The target was a CopY family transcriptional regulator, a member of a family of DNA-binding repressors. The site lay mostly on helices, with strands and a loop along one edge, and it offered a mix of hydrophobic side chains, threonines and arginines.

Target sequence: MTRIDRPAARRQGVTDEQRPRRRGQGELEALVLSALREARAPESAGWVQERLGGDLAYTTVITILTRLLAKGAVTRERSGRSFVWTPASDQAGLAAHRMRRVLDGESDREAVLASFVTSLQPDDERLLRELLGRTRAEGDD

The starting design, a helical minibinder of 74 residues: MKLSREQQERIDELVEAFLASAGRILARRGETPAEFLIEYIDETGELDPEYKESYPELFAAYEEFKAAVERVVQ

Structure prediction before any mutation:
Amino acid sequence: MTRIDRPAARRQGVTDEQRPRRRGQGELEALVLSALREARAPESAGWVQERLGGDLAYTTVITILTRLLAKGAVTRERSGRSFVWTPASDQAGLAAHRMRRVLDGESDREAVLASFVTSLQPDDERLLRELLGRTRAEGDD
Amino acid sequence: MKLSREQQERIDELVEAFLASAGRILARRGETPAEFLIEYIDETGELDPEYKESYPELFAAYEEFKAAVERVVQ
Repeated sequence: MTRIDRPAARRQGVTDEQRPRRRGQGELEALVLSALREARAPESAGWVQERLGGDLAYTTVITILTRLLAKGAVTRERSGRSFVWTPASDQAGLAAHRMRRVLDGESDREAVLASFVTSLQPDDERLLRELLGRTRAEGDD
Repeated sequence: MKLSREQQERIDELVEAFLASAGRILARRGETPAEFLIEYIDETGELDPEYKESYPELFAAYEEFKAAVERVVQ
């Protein structure tokens, strides 16, 4: 029994597609983000908790905010011994974060990028060229 | 249940301490605390049991963090 012929992947039949998904996960994140977007200023996790009716535990609100921070959907700033939270300022940032995660999840990054570039419409190709020139041109002239 | 401002501040400090500790543990494996929070902990604060055996130090640190939070809210 020196070498195992297979990893411990002997489970069959009922797979992950039949497991209940966490149905509230995206909904709670959307509620928190929506509350912050209705705020006119950066607000604390306690403010968010009260805005949502106070039914969520403070630690649940903090967990959700920290997950949104990791996704790039919000930012925070220190305010005294605590933090205030703000939605990220644009939807483009959220979209860019999603694109990076897709790319990072692929083993063949070059093939994915090549396909994406090949599929660009002419206007998007022109814009991408301009943007890449901007990020490189720190001493263009 | 509403927490006092002081309790909220204390929990925020515990979160920062946990993220710093998690960052040190995860860096040895080429991961970040952001990836951990997204992939392994749900919105209710529960660690996915599938990852408990892969990250025993991190699980222990997370359980300590939860216990510390419970002491603040008592």

Every structure and outcome here was computed, with predicted interface scores standing in for measured affinities. Each variant was built on the best design so far, called the parent, and compared with it.

The first variant combined p.Ala34Phe and p.Leu37Glu in the binder's second helix, and it was inferior by the score. In the parent, Ala34 rested against target Ala70, while Leu37 lay on target Thr66 and had a backbone hydrogen bond with target Arg67. The variant could not be placed reliably, so its contacts were unknown. Crowding by the ring or burial of the new charge might have been responsible.

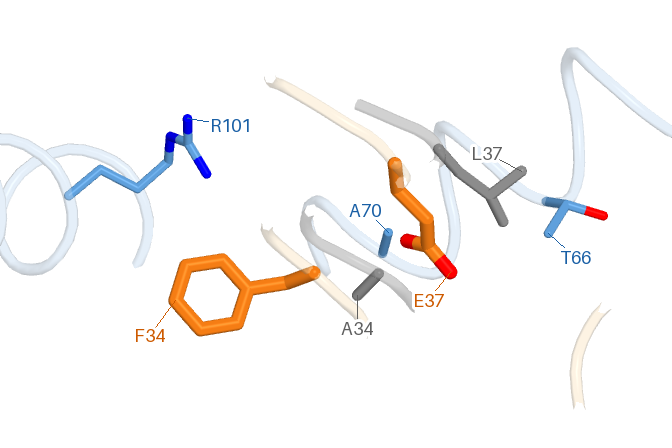
Binder mutations p.Ala34Phe and p.Leu37Glu, laid onto the parent's pose, with old side chains gray, new ones orange, and target Thr66, Ala70 and Arg101 blue. These views use one predicted model apiece and draw its polar contacts as dashes; the text goes by what most predictions agree on, which may be fewer bonds.

With p.Val15Phe, in the binder's first helix, the modelled interaction got much stronger. Valine had touched only target Ile62, whereas phenylalanine reached both Ile62 and Thr66. The larger ring probably covered nonpolar surface that valine had left open, since even threonine offers a methyl group to pack against. Elsewhere, binder Glu43 gained a contact with target Gly24, and binder Ile38 lost its contacts with target Arg67 and Ala70. This variant became the parent.

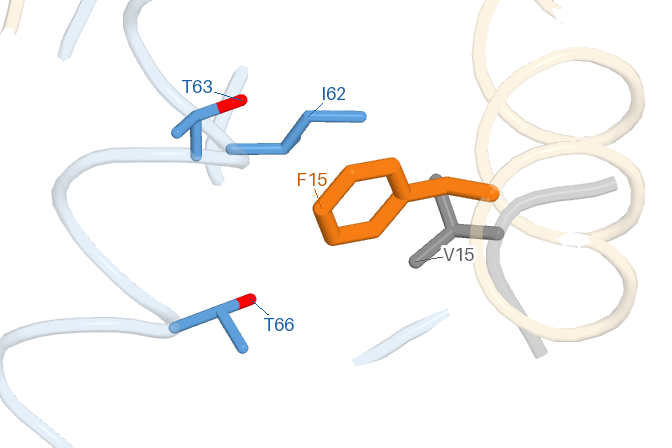
Binder mutation p.Val15Phe beside target Ile62, Thr63 and Thr66.

The pair p.Phe15His and p.Glu16Trp was predicted to be damaging. Histidine still reached target Ile62 and Thr66, but with a smaller, more polar ring. Binder Glu16 had formed a salt bridge with target Arg76 and leaned on target Phe83, while tryptophan merely lay against Arg76. Either the added polarity or the missing charge pair could have explained the decline.

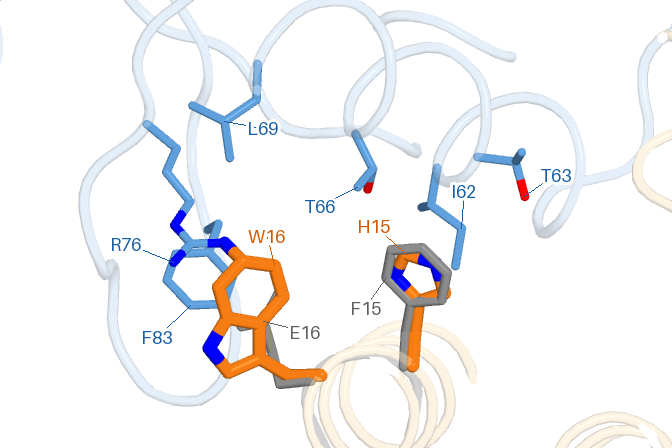
Binder mutations p.Phe15His and p.Glu16Trp among target residues including Ile62, Thr66, Arg76 and Phe83.

A variant carrying p.Phe15Val and p.Leu19Ile was expected to be a much weaker binder. Both first-helix positions let go of target Thr66: valine retained only Ile62, and isoleucine lost the glancing touch that leucine had made. The binder also shifted, and its Asp12 lost a hydrogen bond to target Ser82. Undoing the earlier gain at position 15 was the likeliest cause, although Ile19 may have contributed.

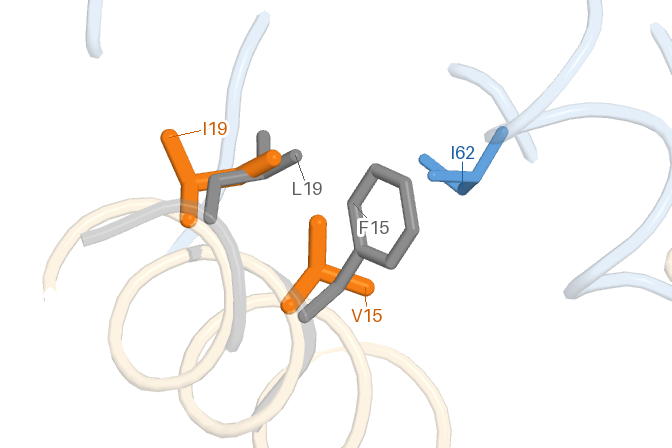
Binder mutations p.Phe15Val and p.Leu19Ile with target Ile62.

Next came p.Gln8Arg with p.Phe15Thr, a combination far inferior by the score. Arginine lay against target Tyr58, as glutamine had. Threonine, similar in shape to valine, touched target Ile62 but fell short of Thr66. The pose moved, and binder Asp12 stopped packing against Tyr58. The contacts pointed toward the missing ring without clearing the arginine.

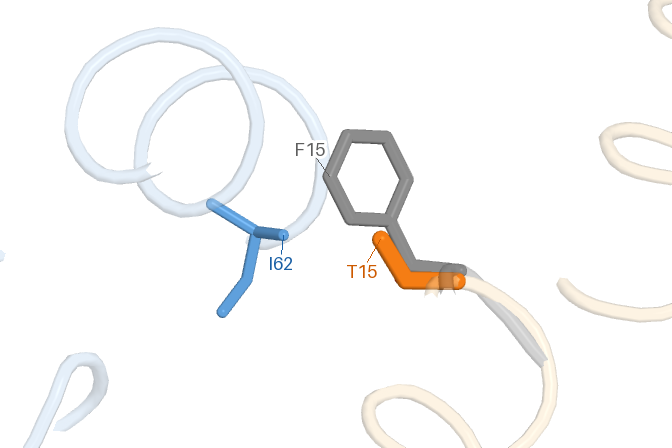
Binder mutation p.Phe15Thr next to target Ile62.

Two loop mutations, p.Ile41Met and p.Asp48Arg, were together predicted to be advantageous. Binder Ile41 had made a backbone hydrogen bond with target Arg67, while methionine only brushed target Gln25, Thr63 and Arg67. Binder Asp48 had lacked a steady partner, and its replacement sat near target Arg21, a pairing of like charges that would normally repel.

Neither local change explained the gain well. However, the binder settled into a new pose, with backbone hydrogen bonds between its Ile38 and target Gln25 and between its Asp42 and target Arg67. The benefit may have come from that rearrangement. Both mutations joined Phe15 in the new parent, and neither could be credited alone.

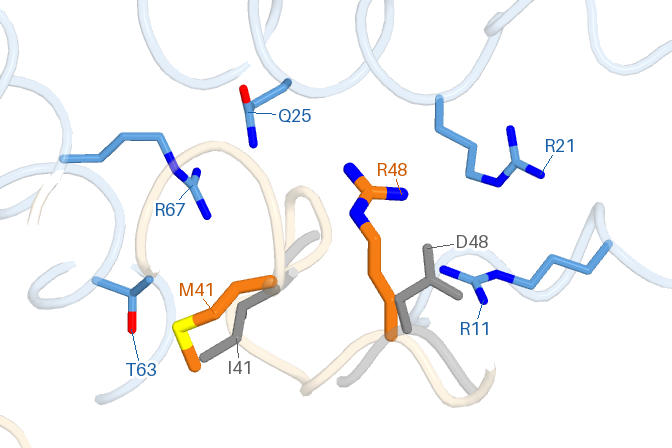
Binder mutations p.Ile41Met and p.Asp48Arg with target Arg11, Arg21, Gln25, Thr63 and Arg67.

In the binder's third helix, p.Pro49Glu was predicted to be tolerated, with no real change in standing. Neither proline nor glutamate made lasting contact with the target, which probably explained the indifference. Neighbouring Arg48 picked up a contact with target Arg22, but the mutation was not carried forward.

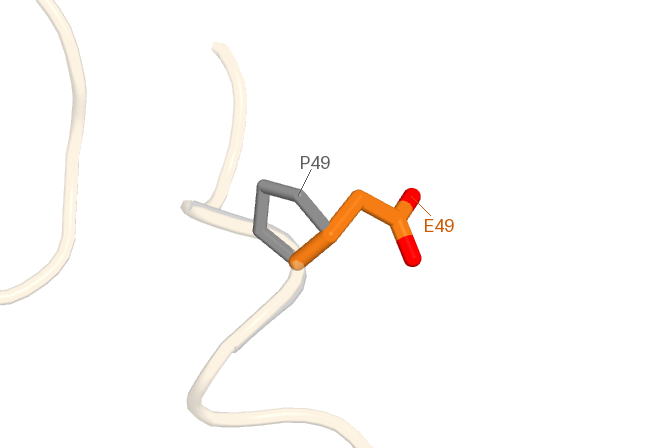
Binder mutation p.Pro49Glu, with no target residue near enough to be drawn.

After p.Arg48Tyr, the modelled interaction stayed about as strong. Tyrosine removed the positive charge near target Arg21 and grazed Arg22, while binder Glu43 lost its contact with target Gly24. This suggested that arginine was neither essential nor a serious burden at this loop position. The parent kept Arg48.

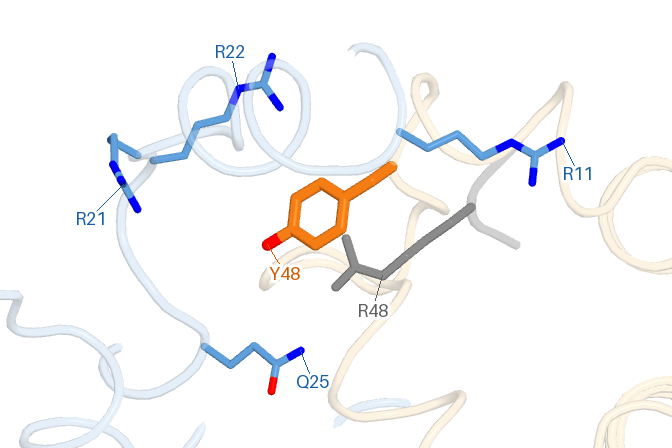
Binder mutation p.Arg48Tyr near target Arg11, Arg21, Arg22 and Gln25.

Combining p.Phe15Val with p.Pro33Ile made the modelled interaction far weaker. In this parent, Phe15 spanned target Ile62, Thr63 and Thr66, and valine again reached only Ile62. The salt bridge between binder Lys2 and target Glu50 disappeared as well. Position 33, in the binder's second helix, had no stable contact in either form, so the smaller side chain at 15 was the more plausible cause.

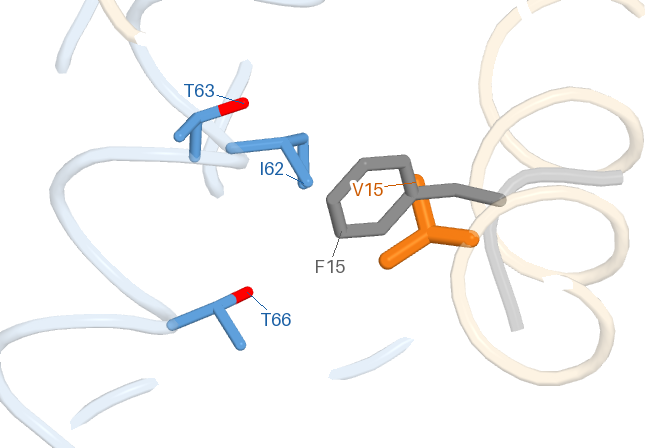
Binder mutation p.Phe15Val facing target Ile62, Thr63 and Thr66.

On its own, p.Leu19Trp was inferior by the score. Leucine had just skimmed target Thr66, and tryptophan made fuller contact with it, so the contacts did not explain the loss. The bulky indole may have been awkward to accommodate one helical turn from binder Phe15.

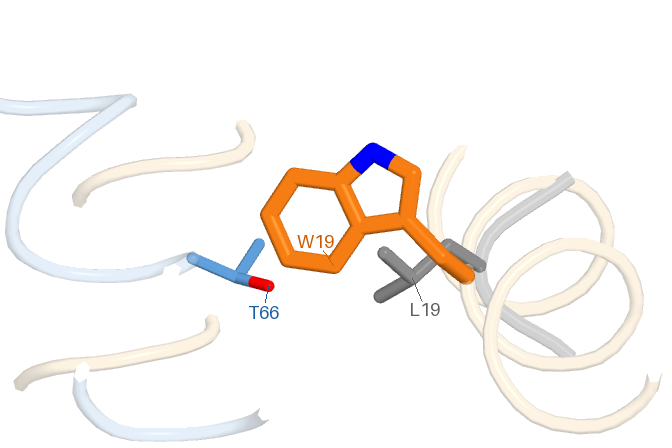
Binder mutation p.Leu19Trp alongside target Thr66.

The variant with p.Ile11Met and p.Arg48Glu was expected to bind more weakly. Methionine kept isoleucine's first-helix contact with target Tyr58, and glutamate removed the like-charge pairing with target Arg21 without finding a partner. The contacts gave no clear reason for the result. A flexible methionine might have fitted the tyrosine ring less snugly, but its effect could not be separated from the charge reversal.

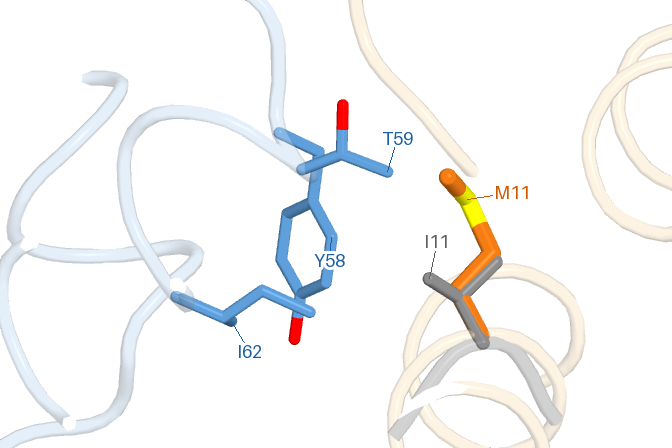
Binder mutation p.Ile11Met with target Tyr58, Thr59 and Ile62.

The single mutation p.Phe15Ala was predicted to be severely damaging. Where the ring had covered target Ile62, Thr63 and Thr66, alanine's methyl group scarcely reached Ile62. The binder moved, losing the links from its Ile38 to target Gln25 and from its Glu43 to target Gly24, although Met41 gained a backbone hydrogen bond with target Arg67. With no second mutation involved, this was direct evidence that the ring mattered, perhaps by steadying the whole pose.

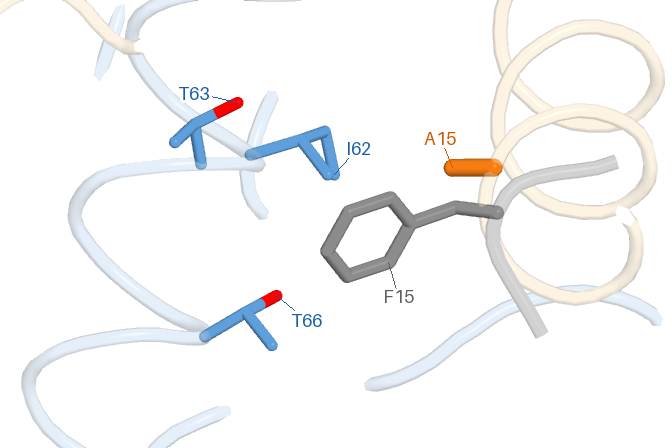
Binder mutation p.Phe15Ala opposite target Ile62, Thr63 and Thr66.

When p.Gln8Arg was paired with p.Met41Asp, the modelled interaction got weaker. Arg8 preserved the contact with target Tyr58, but Asp41 kept none of methionine's light touches. In the altered pose, binder Leu37 came away from target Thr66 and Arg67, and binder Ile38 from target Lys71. New contacts from binder Tyr40 to target Thr63 and from binder Asp42 to target Leu28 apparently did not compensate for the loosened second helix.

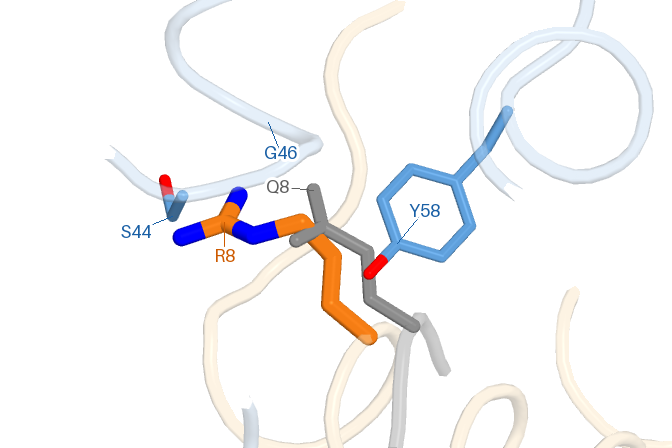
Binder mutation p.Gln8Arg near target Ser44, Gly46 and Tyr58.

Together, p.Ile38His and p.Met41Ser came out about level with the parent by the score. Histidine gave up the backbone hydrogen bond with target Gln25, kept the contact with Lys71 and added one with Arg67. Serine replaced methionine's loose contacts with a hydrogen bond to that same arginine. The gains and losses seemed to balance at this polar patch, and the parent was retained.

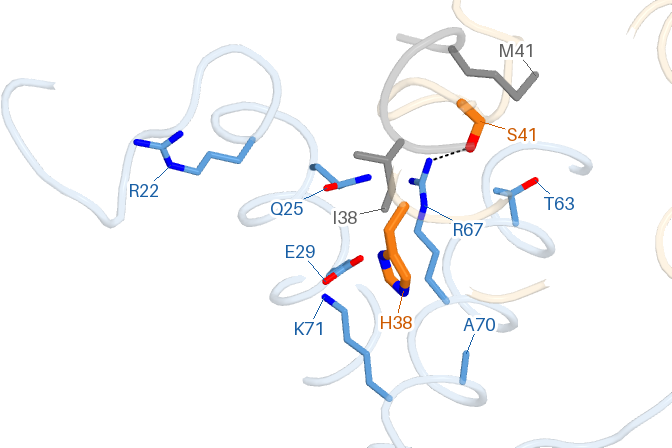
Binder mutations p.Ile38His and p.Met41Ser among target residues including Gln25, Thr63, Arg67 and Lys71.

The loop mutation p.Glu43Phe was expected to give a weaker binder. Phenylalanine touched the same target residues as glutamate, namely Gly24, Gln25 and Leu28. However, the backbone hydrogen bonds from binder Ile38 to target Gln25 and from binder Asp42 to target Arg67 both vanished. The rigid ring may have disturbed the local geometry that supported them.

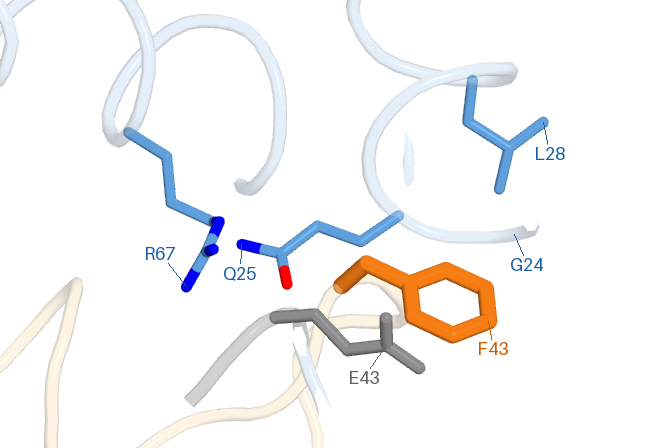
Binder mutation p.Glu43Phe with target Gly24, Gln25, Leu28 and Arg67.

Back in the first helix, p.Phe15Met was inferior by the score. Methionine held on to target Ile62 and Thr63 but missed Thr66. The penalty was smaller than for alanine, consistent with a long nonpolar chain replacing part of what a broad, flat ring had supplied.

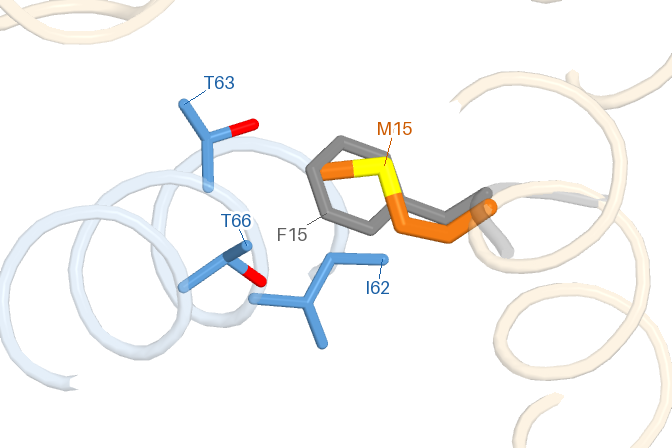
Binder mutation p.Phe15Met beside target Ile62, Thr63 and Thr66.

With p.Asp12Ala and p.Leu37His, the modelled interaction became much weaker. Binder Asp12 had hydrogen-bonded to target Tyr58 and Ser82, whereas alanine, lacking a carboxylate, simply touched Ser82. Histidine kept leucine's contacts and added packing against target Arg67. The pose changed, bringing binder Arg48 near Arg67 and breaking the links from binder Ile38 to target Gln25 and from binder Glu43 to target Gly24. Losing aspartate's hydrogen bonds was a plausible cause, though neither mutation was tested alone.

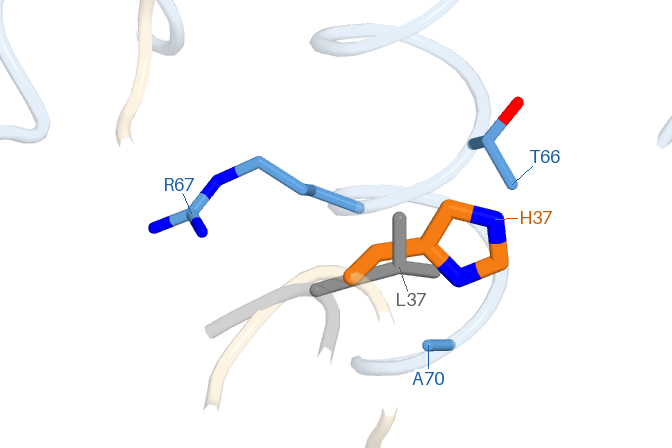
Binder mutation p.Leu37His against target Thr66, Arg67 and Ala70.

The combination of p.Leu37Pro and p.Phe65Ile was predicted to be damaging. Proline still contacted target Thr66 and Arg67, but in the binder's fourth helix, isoleucine lost phenylalanine's contact with target Thr59. As the binder shifted, its Ile38 and Met41 gained backbone hydrogen bonds with target Arg67, and its Arg48 approached that same positive residue. Binder Ile38 also lost its bond to target Gln25, and Glu43 left target Gly24. Proline strain in the second helix, the lost aromatic contact, or both could have been at work.

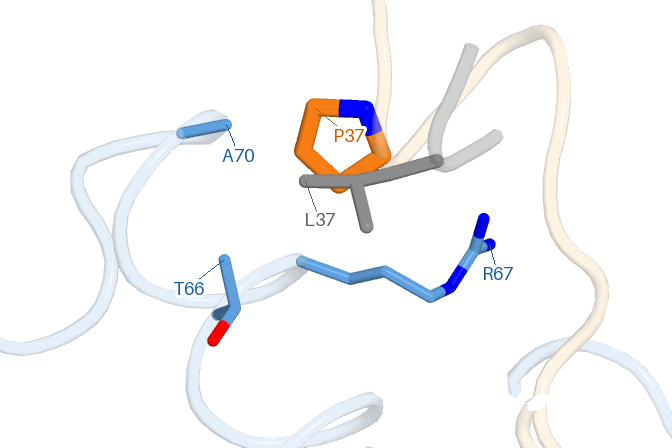
Binder mutation p.Leu37Pro with target Thr66, Arg67 and Ala70.

A variant bearing p.Gln8Ile and p.Glu16Ala was expected to be a weaker binder. Isoleucine maintained the contact with target Tyr58, but alanine lost both the salt bridge to target Arg76 and the packing against Phe83. Binder Glu43 also ended up near the similarly charged target Glu27. Both variants that removed Glu16 had now declined, which suggested a useful salt bridge, although each carried a second mutation.

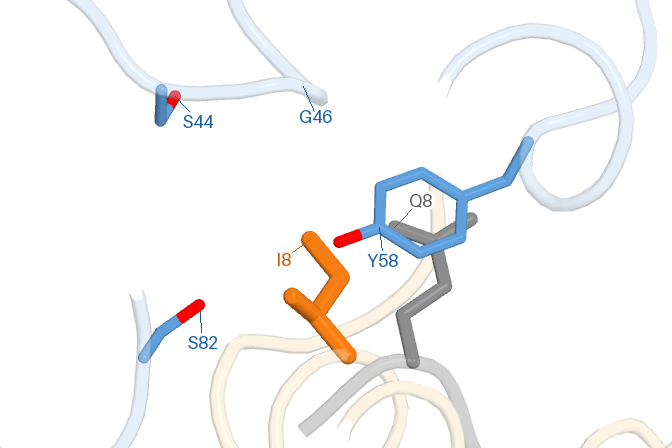
Binder mutation p.Gln8Ile near target Ser44, Gly46, Tyr58 and Ser82.

The best design overall carried p.Val15Phe, p.Ile41Met and p.Asp48Arg. It was far superior to the starting design by the score, and its interface was predicted with confidence.

Final sequence: MKLSREQQERIDELFEAFLASAGRILARRGETPAEFLIEYMDETGELRPEYKESYPELFAAYEEFKAAVERVVQ

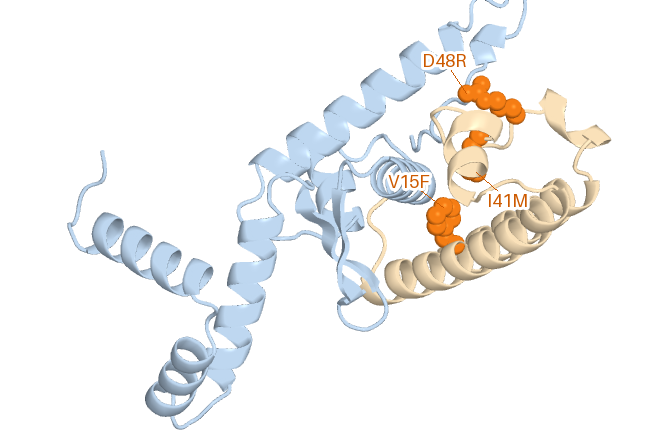
The whole final complex, with the target pale blue, the binder pale orange, and the side chains that differ from the start as orange spheres.

For this target, the predictions favored above all a phenylalanine at binder position 15, lying across target Ile62, Thr63 and Thr66. Methionine was only a partial substitute, and every variant that put a small residue there fared far worse. On less direct evidence, they also favored acidic side chains along the same helix: Asp12 for hydrogen bonds to target Tyr58 and Ser82, and Glu16 for a salt bridge to target Arg76. The best design additionally paired binder Glu9 and Glu13 with target Arg81, and set the nonpolar Ile11, Leu37 and Phe65 against target Tyr58, Thr66 and Thr59, respectively.

Around the binder's second helix and the following loop, the predictions favored keeping hydrogen bonds to target Arg67, with some freedom in the side chains. Histidine at 38 together with serine at 41 was tolerated, as were tyrosine at 48 and glutamate at 49. The changes they argued against were shrinking Phe15, stripping the acids from binder positions 12 and 16, and adding aromatic bulk at 19 or 43, where a ring touched the target yet left the modelled interaction weaker.